The target is a HotDog ACOT-type domain-containing protein from Helicobacter, possibly a single domain of it. Its binding site spans strands, neighbouring loops, a helix and the tail beyond it.

Target sequence: MPHIQASQLNNFDCTLDTADPTKLMMSYLVVPTMANFSNVMHGGELLNLLDKVAYVCSARYCGKGTVTLSVDGVTFKYPIPVGNLVTFLASINYVGNTSCEVGIKVLSEDFKTHVVTHTNSCYFTMVAVENGKPTPMPKYEPKTDIEIRRYEGALKRKEMRMHGYLKSGKAKL

Starting 64-residue minibinder: EINLDDMDLEELMLSAKLLMDDSEEAKKFKKKLEEFQKNGNNEKEIEEFQKAAIAFLKAMMAKQ

Structure prediction before any mutation:
Amino acid sequence: MPHIQASQLNNFDCTLDTADPTKLMMSYLVVPTMANFSNVMHGGELLNLLDKVAYVCSARYCGKGTVTLSVDGVTFKYPIPVGNLVTFLASINYVGNTSCEVGIKVLSEDFKTHVVTHTNSCYFTMVAVENGKPTPMPKYEPKTDIEIRRYEGALKRKEMRMHGYLKSGKAKL
Amino acid sequence: EINLDDMDLEELMLSAKLLMDDSEEAKKFKKKLEEFQKNGNNEKEIEEFQKAAIAFLKAMMAKQ
């Protein structure tokens, strides 16, 4: 190859991600067009990137398009300055029949100091869709201790969301 | 295809949200949902609602 394609130099190593289709790492340089007036990443831009990461993670896993139906845990209390490297570490935490939870850890790194800040963890509920209708996802079985902990956490969050559907008719949590 | 009988309450609700429209089937289901949210406190009531949700989804997935 006489030149390097942009996909080979991007902040995502596709060869590493194809080895484990349940994990995704994406990184971006925070540039002024992503920032608000105070020179930190705008909350709307962060949400946009998170949604794209959740989509890519779930769509790669199931080989089909997905849609976001709920998001848990997004906060904006930790600034992400222009000039930092923002990294999204995404994983499939849980898979039901047609849905999954994508967990995303957000890290911000200052290039000069190498200080890394864990700014947020959030959880996207994604549904696989084909021809406008829900469609099955591949089965997922957690194997490592970390994967089992993420799976158990996802089940707890799922239970809390189900209690939300019942809230108006119940006397307790 | 999809096995609606294997879906839990959350997945049934997520699928219903995706397929909700102004049809008579949807109006009937919306009424069942309101009743469930007011009174759905025990396993029997949850199971009855799940059956209603499955019936609604079968009708909506059969369209087109």
């Amino acid at each position: 190859m006489p030149h390097i394609q942009a996909s080979q130099l991007n902040n995502f190593d596709c060869t590493l991600d194809t080895a484990d289709p349940t994990k995704l790492m994406m990184s971006y340089l925070v540039v002024p067009t992503m920032a608000n007036f105070s020179n930190v990443m705008h909350g709307g831009e962060l949400l946009n990137l998170l949604d794209k990461v959740a989509y890519v993670c779930s769509a790669r896993y199931c080989g089909k398009g997905t849609v976001t139906l709920s998001v848990d845990g997004v906060t904006f209390k930790y600034p992400i300055p222009v000039g930092n490297l923002v990294t999204f570490l995404a994983s499939i935490n849980y898979v039901g029949n047609t849905s999954c939870e994508v967990g995303i850890k957000v890290l911000s790194e200052d290039f000069k100091t190498h200080v890394v800040t864990h700014t947020n963890s959030c959880y996207f509920t994604m549904v696989a869709v084909e021809n406008g209708k829900p469609t099955p996802m591949p089965k997922y079985e957690p194997k490592t201790d970390i994967e089992i902990r993420r799976y158990e956490g996802a089940l707890k969050r799922k239970e809390m969301r189900m209690h939300g559907y019942l809230k108006s008719g119940k006397a307790k949590l | 295809e999809i096995n609606l009988d294997d879906m839990d309450l959350e997945e049934l609700m997520l699928s219903a949200k995706l397929l909700m429209d102004d049809s008579e089937e949807a109006k009937k289901f919306k009424k069942k949902l309101e009743e469930f949210q007011k009174n759905g406190n025990n396993e029997k009531e949850i199971e009855e609602f799940q059956k209603a949700a499955i019936a609604f989804l079968k009708a909506m997935m059969a369209k087109q």

Every structure and binding verdict here comes from computation, with nothing measured. Each candidate applies swaps to the current lead, the best binder so far.

## Candidate 1

Q: Binder Glu11 hydrogen-bonds to the backbone of target Asn97, Thr98 and Ser99, while binder Met13 touches target Tyr165. Are E11M and M13L a help, a hindrance or neither?

A: A large predicted hindrance, with no reliable pose. Methionine cannot reproduce glutamate's hydrogen bonds, making E11M the likelier cause.

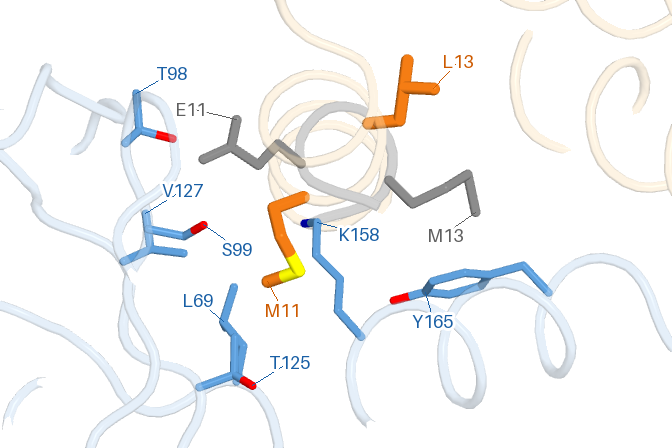
E11M and M13L overlaid on the earlier pose, with old side chains gray, new ones orange and target residues, including Thr98, Ser99 and Tyr165, blue. In every panel, a dashed line is a polar contact in that particular model; the text goes by what most predictions agree on, which may be fewer bonds.

## Candidate 2

Q: In the binder's first helix, Leu18 meets target Val129 and Pro134; in its second, Phe36 grazes target Leu166. Do L18I and F36E hurt binding?

A: No, predicted binding improves, and this becomes the current lead. Binder Ile18 meets target Val67, Val127 and Pro134, while binder Glu36 stays peripheral. Isoleucine's branching may suit this hydrophobic patch, though neither swap is tested alone.

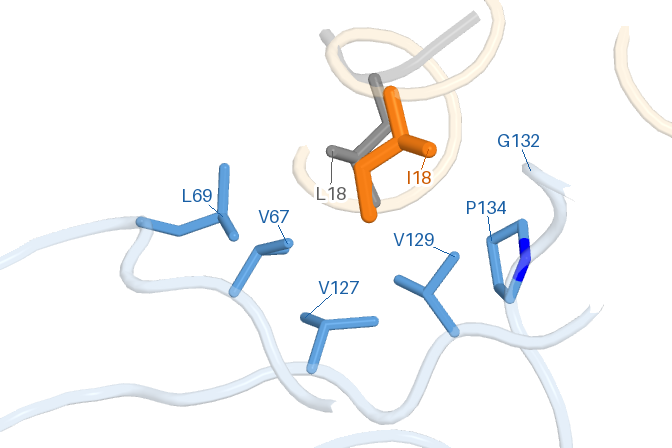
L18I beside target Val67, Val127 and Pro134.

## Candidate 3

Q: Binder Lys17 lies against target Leu69 and Leu173, and binder Met20 also touches the latter. Up, down or flat: binding after K17H and M20N?

A: Far down in the prediction, with no dependable placement. Both shorter, polar replacements may cover these leucines poorly.

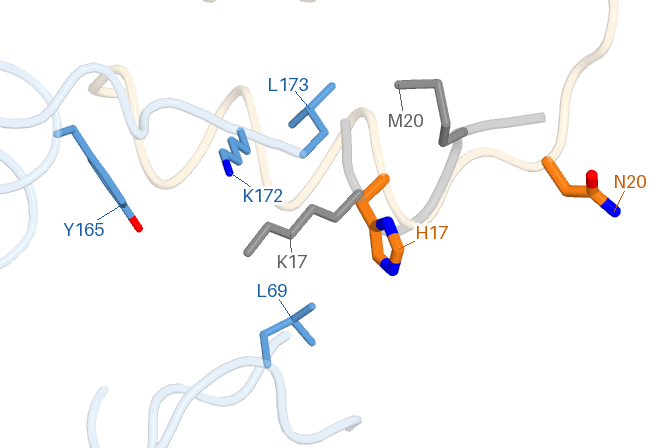
K17H and M20N near target Leu69 and Leu173.

## Candidate 4

Q: Binder Glu11 bonds to the target backbone, binder Ile18 and Leu19 share target Pro134, and binder Phe29 meets target Leu173. Do E11A, I18V, L19K and F29L strengthen binding?

A: No, predicted binding weakens sharply and the pose is uncertain. Losing glutamate's hydrogen bonds is again plausible, but four swaps obscure the cause.

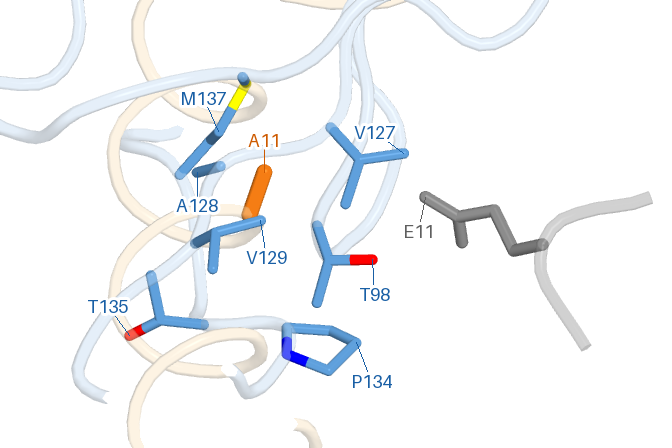
E11A overlaid on the earlier pose, near target Thr98 and Val127.

## Candidate 5

Q: In the binder's opening loop, Glu1 brushes target Pro136, and binder Ile2 rests on target Thr98 and Pro136. Do E1G and I2N improve the fit?

A: No, modelled binding is much worse, with no convincing complex. Asparagine may sacrifice a nonpolar contact, and glycine may loosen the loop.

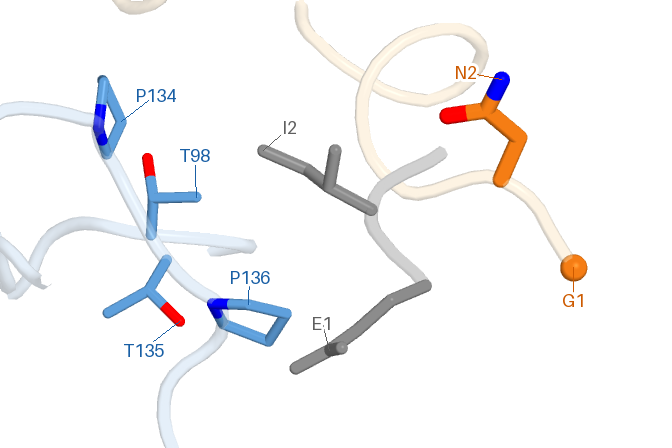
E1G and I2N overlaid on the earlier pose, near target Thr98 and Pro136.

## Candidate 6

Q: Binder Ile2 touches target Thr98 and Pro136, binder Met13 and Met20 touch target Leu173, and binder Met61 meets target Lys133. What is the verdict on I2V, M13Y, M20I and M61Y?

A: Little predicted change, so the current lead stays. Binder Tyr13 spreads across target Met162, Tyr165, Ala171 and Leu173, and binder Tyr61 bonds to target Pro134's backbone. However, binder Val2 loses target Thr98 and binder Ile20 disengages, so gains and losses may cancel.

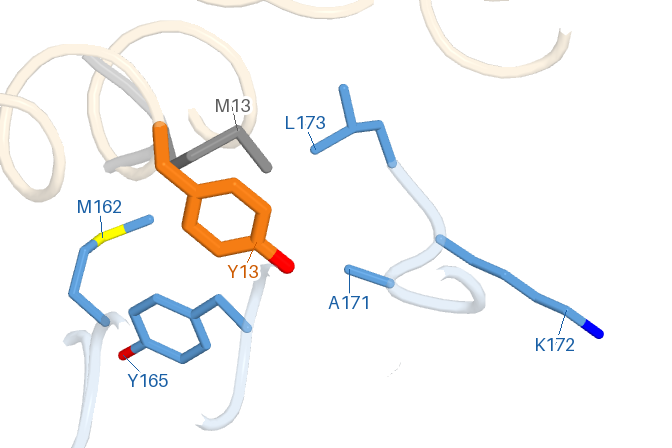
M13Y among target Met162, Tyr165 and Leu173.

## Candidate 7

Q: Binder Asp6's backbone bonds to target Asn97, and binder Asp8 pairs with target Lys158. Binder Phe29 meets the target's tail, which binder Gln37 skims. Do D6N, D8E, F29Y and Q37E hurt binding?

A: Yes, predicted binding suffers badly. Even conservative swaps alter charge, reach or polarity, but without a trustworthy pose the cause remains open.

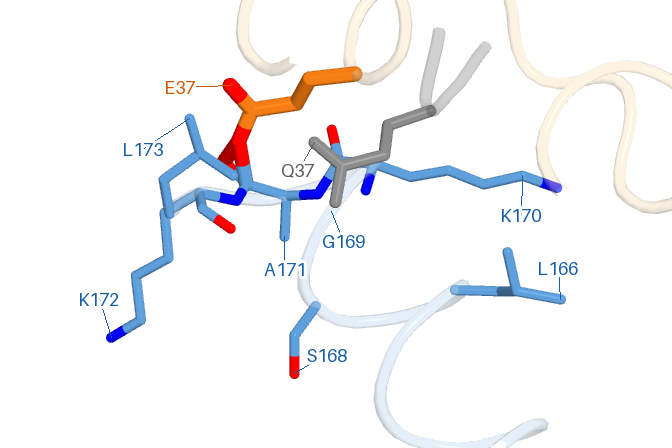
Q37E near target Leu166, Gly169 and Ala171.

## Candidate 8

Q: Binder Ser15 grazes target Thr98 and Pro134, and binder Ile18 meets target Val67, Val127 and Pro134. Binder Leu33 touches target Leu173, while binder Lys30 lacks a steady partner. Up, down or flat after S15N, I18V, K30R and L33F?

A: Predicted binding is far up, and all four enter the current lead. Binder Asn15 hydrogen-bonds to target Thr98, and binder Val18 trades target Val67 for Leu69. Binder Arg30 and Phe33 contact target Leu173, with the ring also reaching target Ala171. The new bond and fuller tail coverage may both contribute.

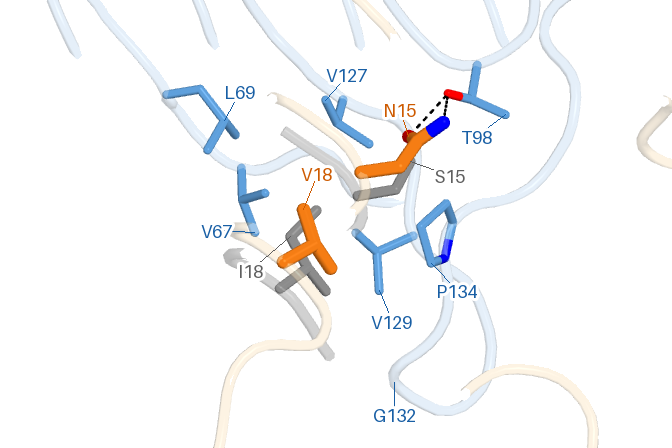
I18V and S15N beside target Leu69, Thr98 and Pro134.

## Candidate 9

Q: Binder Ile2 and Asn15 contact target Thr98 and Pro134, while binder Met13 and Lys17 contact target Tyr165 and Leu173. Do I2E, M13I, N15S and K17I bring stronger binding?

A: No, predicted binding weakens. Binder Ser15 keeps the hydrogen bond and binder Ile13 meets target Met162 and Tyr165. But binder Glu2 only brushes target Pro136, and binder Ile17 loses target Tyr165, suggesting that reduced packing matters.

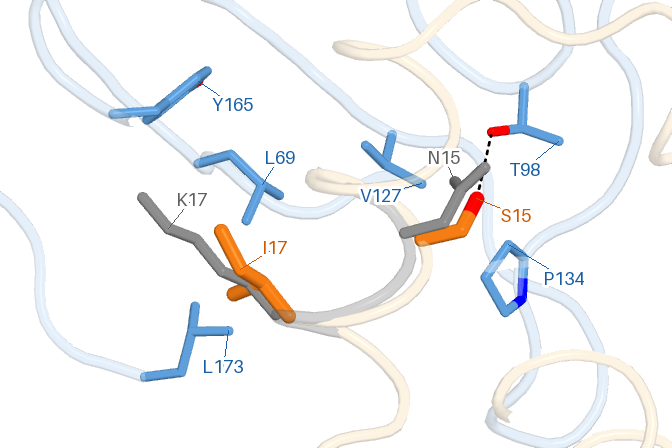
K17I and N15S near target Leu69, Thr98 and Tyr165.

## Candidate 10

Q: Binder Glu10 forms salt bridges with target Lys158 and Arg161, binder Glu11 bonds to the target backbone, and binder Met13 and Met20 cover target Leu173. Do E10D, E11R, M13I and M20G improve complementarity?

A: No, computed binding worsens greatly, leaving no credible pose. Aspartate shortens the reach to the positive charges, and arginine probably cannot replace glutamate as a hydrogen-bond acceptor.

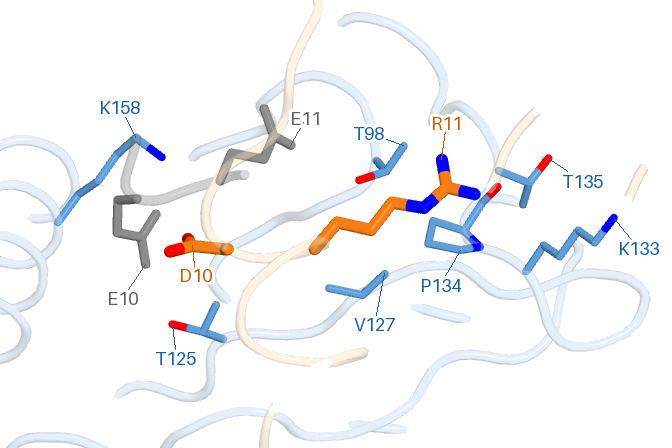
E11R and E10D overlaid on the earlier pose, near target Thr98 and Lys158.

## Candidate 11

Q: Binder Leu9 sits against target Met162 and Leu166, and binder Arg30 against target Leu173. Are L9V and R30M a help, a hindrance or neither?

A: A major hindrance in the model. Binder Val9 scarcely reaches target Leu166, and binder Met30 makes no lasting contact. The hold on the target's helix and tail probably loosens.

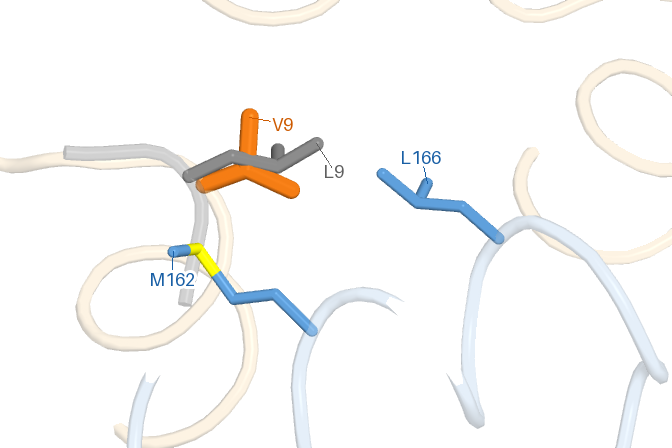
L9V beside target Met162 and Leu166.

## Candidate 12

Q: Binder Met7 touches target Asn97, and binder Leu19 lies against target Lys133 and Pro134. Before anyone orders M7Q with L19S, does the pair hurt binding?

A: Yes, predicted binding suffers heavily and no clear pose emerges. Both swaps introduce polar groups, perhaps weakening packing against the target's loops.

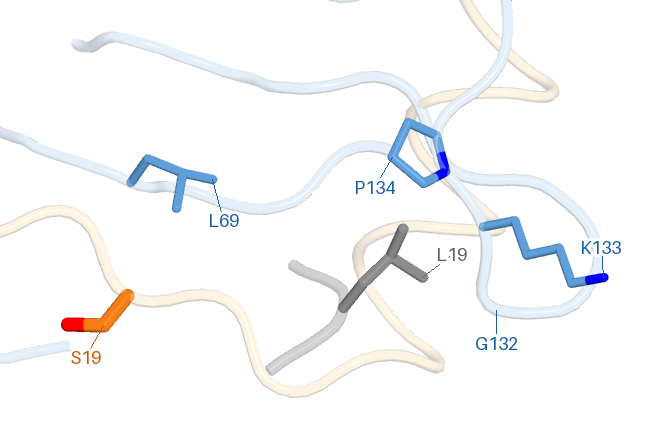
L19S overlaid on the earlier pose, near target Lys133 and Pro134.

## Candidate 13

Q: Binder Glu1 skims target Pro136, and binder Met7 rests on target Asn97. Up, down or flat after E1R and M7L?

A: Predicted binding is far down, although both replacements keep those contacts. Elsewhere, binder Lys17 loses target Tyr165, but the local contacts do not explain the drop.

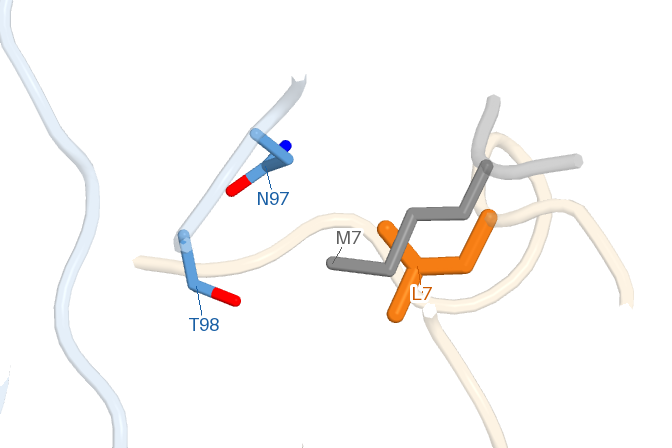
M7L beside target Asn97 and Thr98.

## Candidate 14

Q: Binder Leu9 covers target Met162 and Leu166, and binder Phe29 meets target Leu173. Do L9N and F29L give stronger binding than the current lead?

A: No, modelled binding is much weaker and the placement unreliable. A polar amide and the loss of a ring may each erode hydrophobic contact.

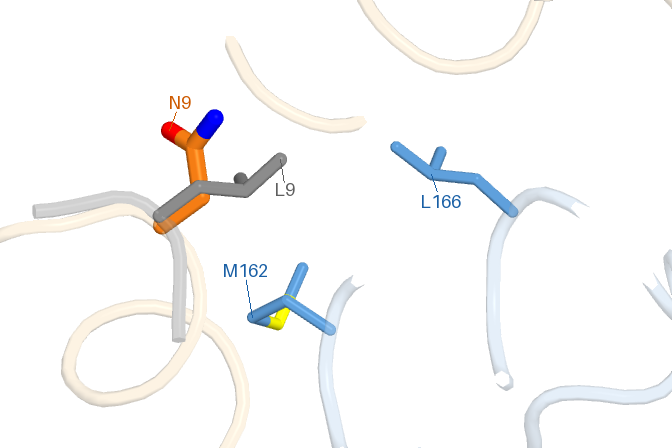
L9N near target Met162 and Leu166.

## Candidate 15

Q: Binder Glu1 brushes target Pro136, and binder Phe33 covers target Ala171 and Leu173. In the binder's third helix, Ile46 touches target Leu166, which binder Phe49 grazes. Do E1Q, F33W, I46Y and F49T improve the fit?

A: No, predicted binding worsens. Binder Trp33 hydrogen-bonds to target Ala171's backbone, but binder Thr49 loses contact. Disturbed packing between the binder's helices might outweigh the new bond.

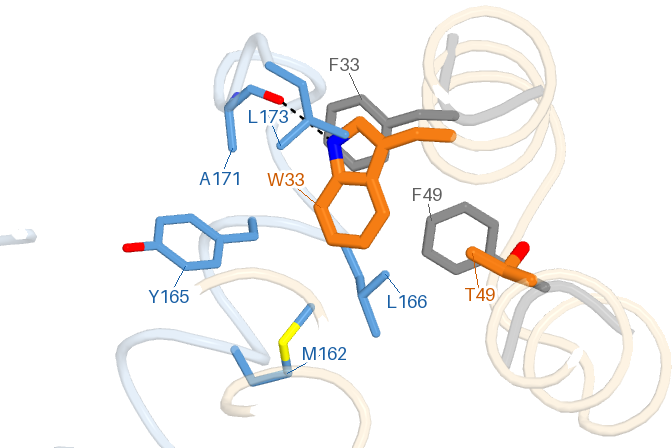
F33W and F49T near target Leu166, Ala171 and Leu173.

## Candidate 16

Q: Binder Ile2 meets target Thr98, Pro134 and Pro136, while binder Leu4 has no steady partner. Binder Met13 and Lys17 share target Tyr165 and Leu173. Are I2L, L4F, M13L and K17M a help, a hindrance or neither?

A: A predicted help, and all four are kept. Binder Leu2 retains the loop contacts, binder Phe4 stays off the target, and binder Leu13 touches target Tyr165. Binder Met17 covers target Leu69, Tyr165 and Leu173 without lysine's hydrogen bond. Its long, uncharged chain may suit that patch, though its contribution is not isolated.

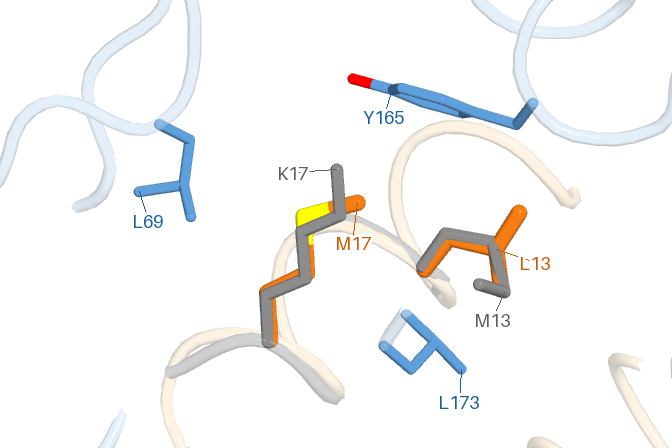
K17M and M13L beside target Leu69, Tyr165 and Leu173.

## What the predictions favor

Candidate 16 is the best overall, with predicted binding far better than the start. It carries I2L, L4F, M13L, S15N, K17M, L18V, K30R, L33F and F36E.

Final sequence: ELNFDDMDLEELLLNAMVLMDDSEEAKKFRKKFEEEQKNGNNEKEIEEFQKAAIAFLKAMMAKQ

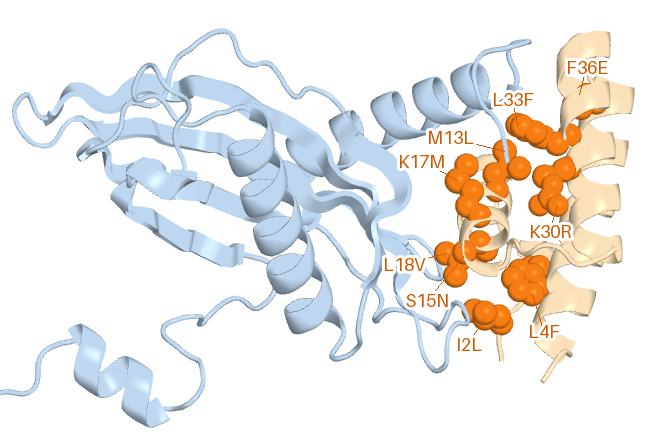
The final complex, with the target pale blue, the binder pale orange and side chains that differ from the start as orange spheres.

The predictions favor a binder whose first helix supplies two glutamates: Glu10 for target Lys158 and Arg161, and Glu11 for the target backbone from Asn97 to Ser99. Binder Asp8 adds a salt bridge, and binder Asn15 a hydrogen bond.

Around these, they favor nonpolar packing: leucine or isoleucine at binder position 2, methionine at 7 and 17, leucine at 9, 13, 14 and 19, and a beta-branched residue at 18. Binder Met20, Phe29, Arg30 and Phe33 gather around target Leu173.

Because swaps come in groups, the cautions are inferences: avoid replacing binder Glu11 or Met7, shrinking binder Leu9, or putting polar side chains at binder positions 2, 9, 19 and 20.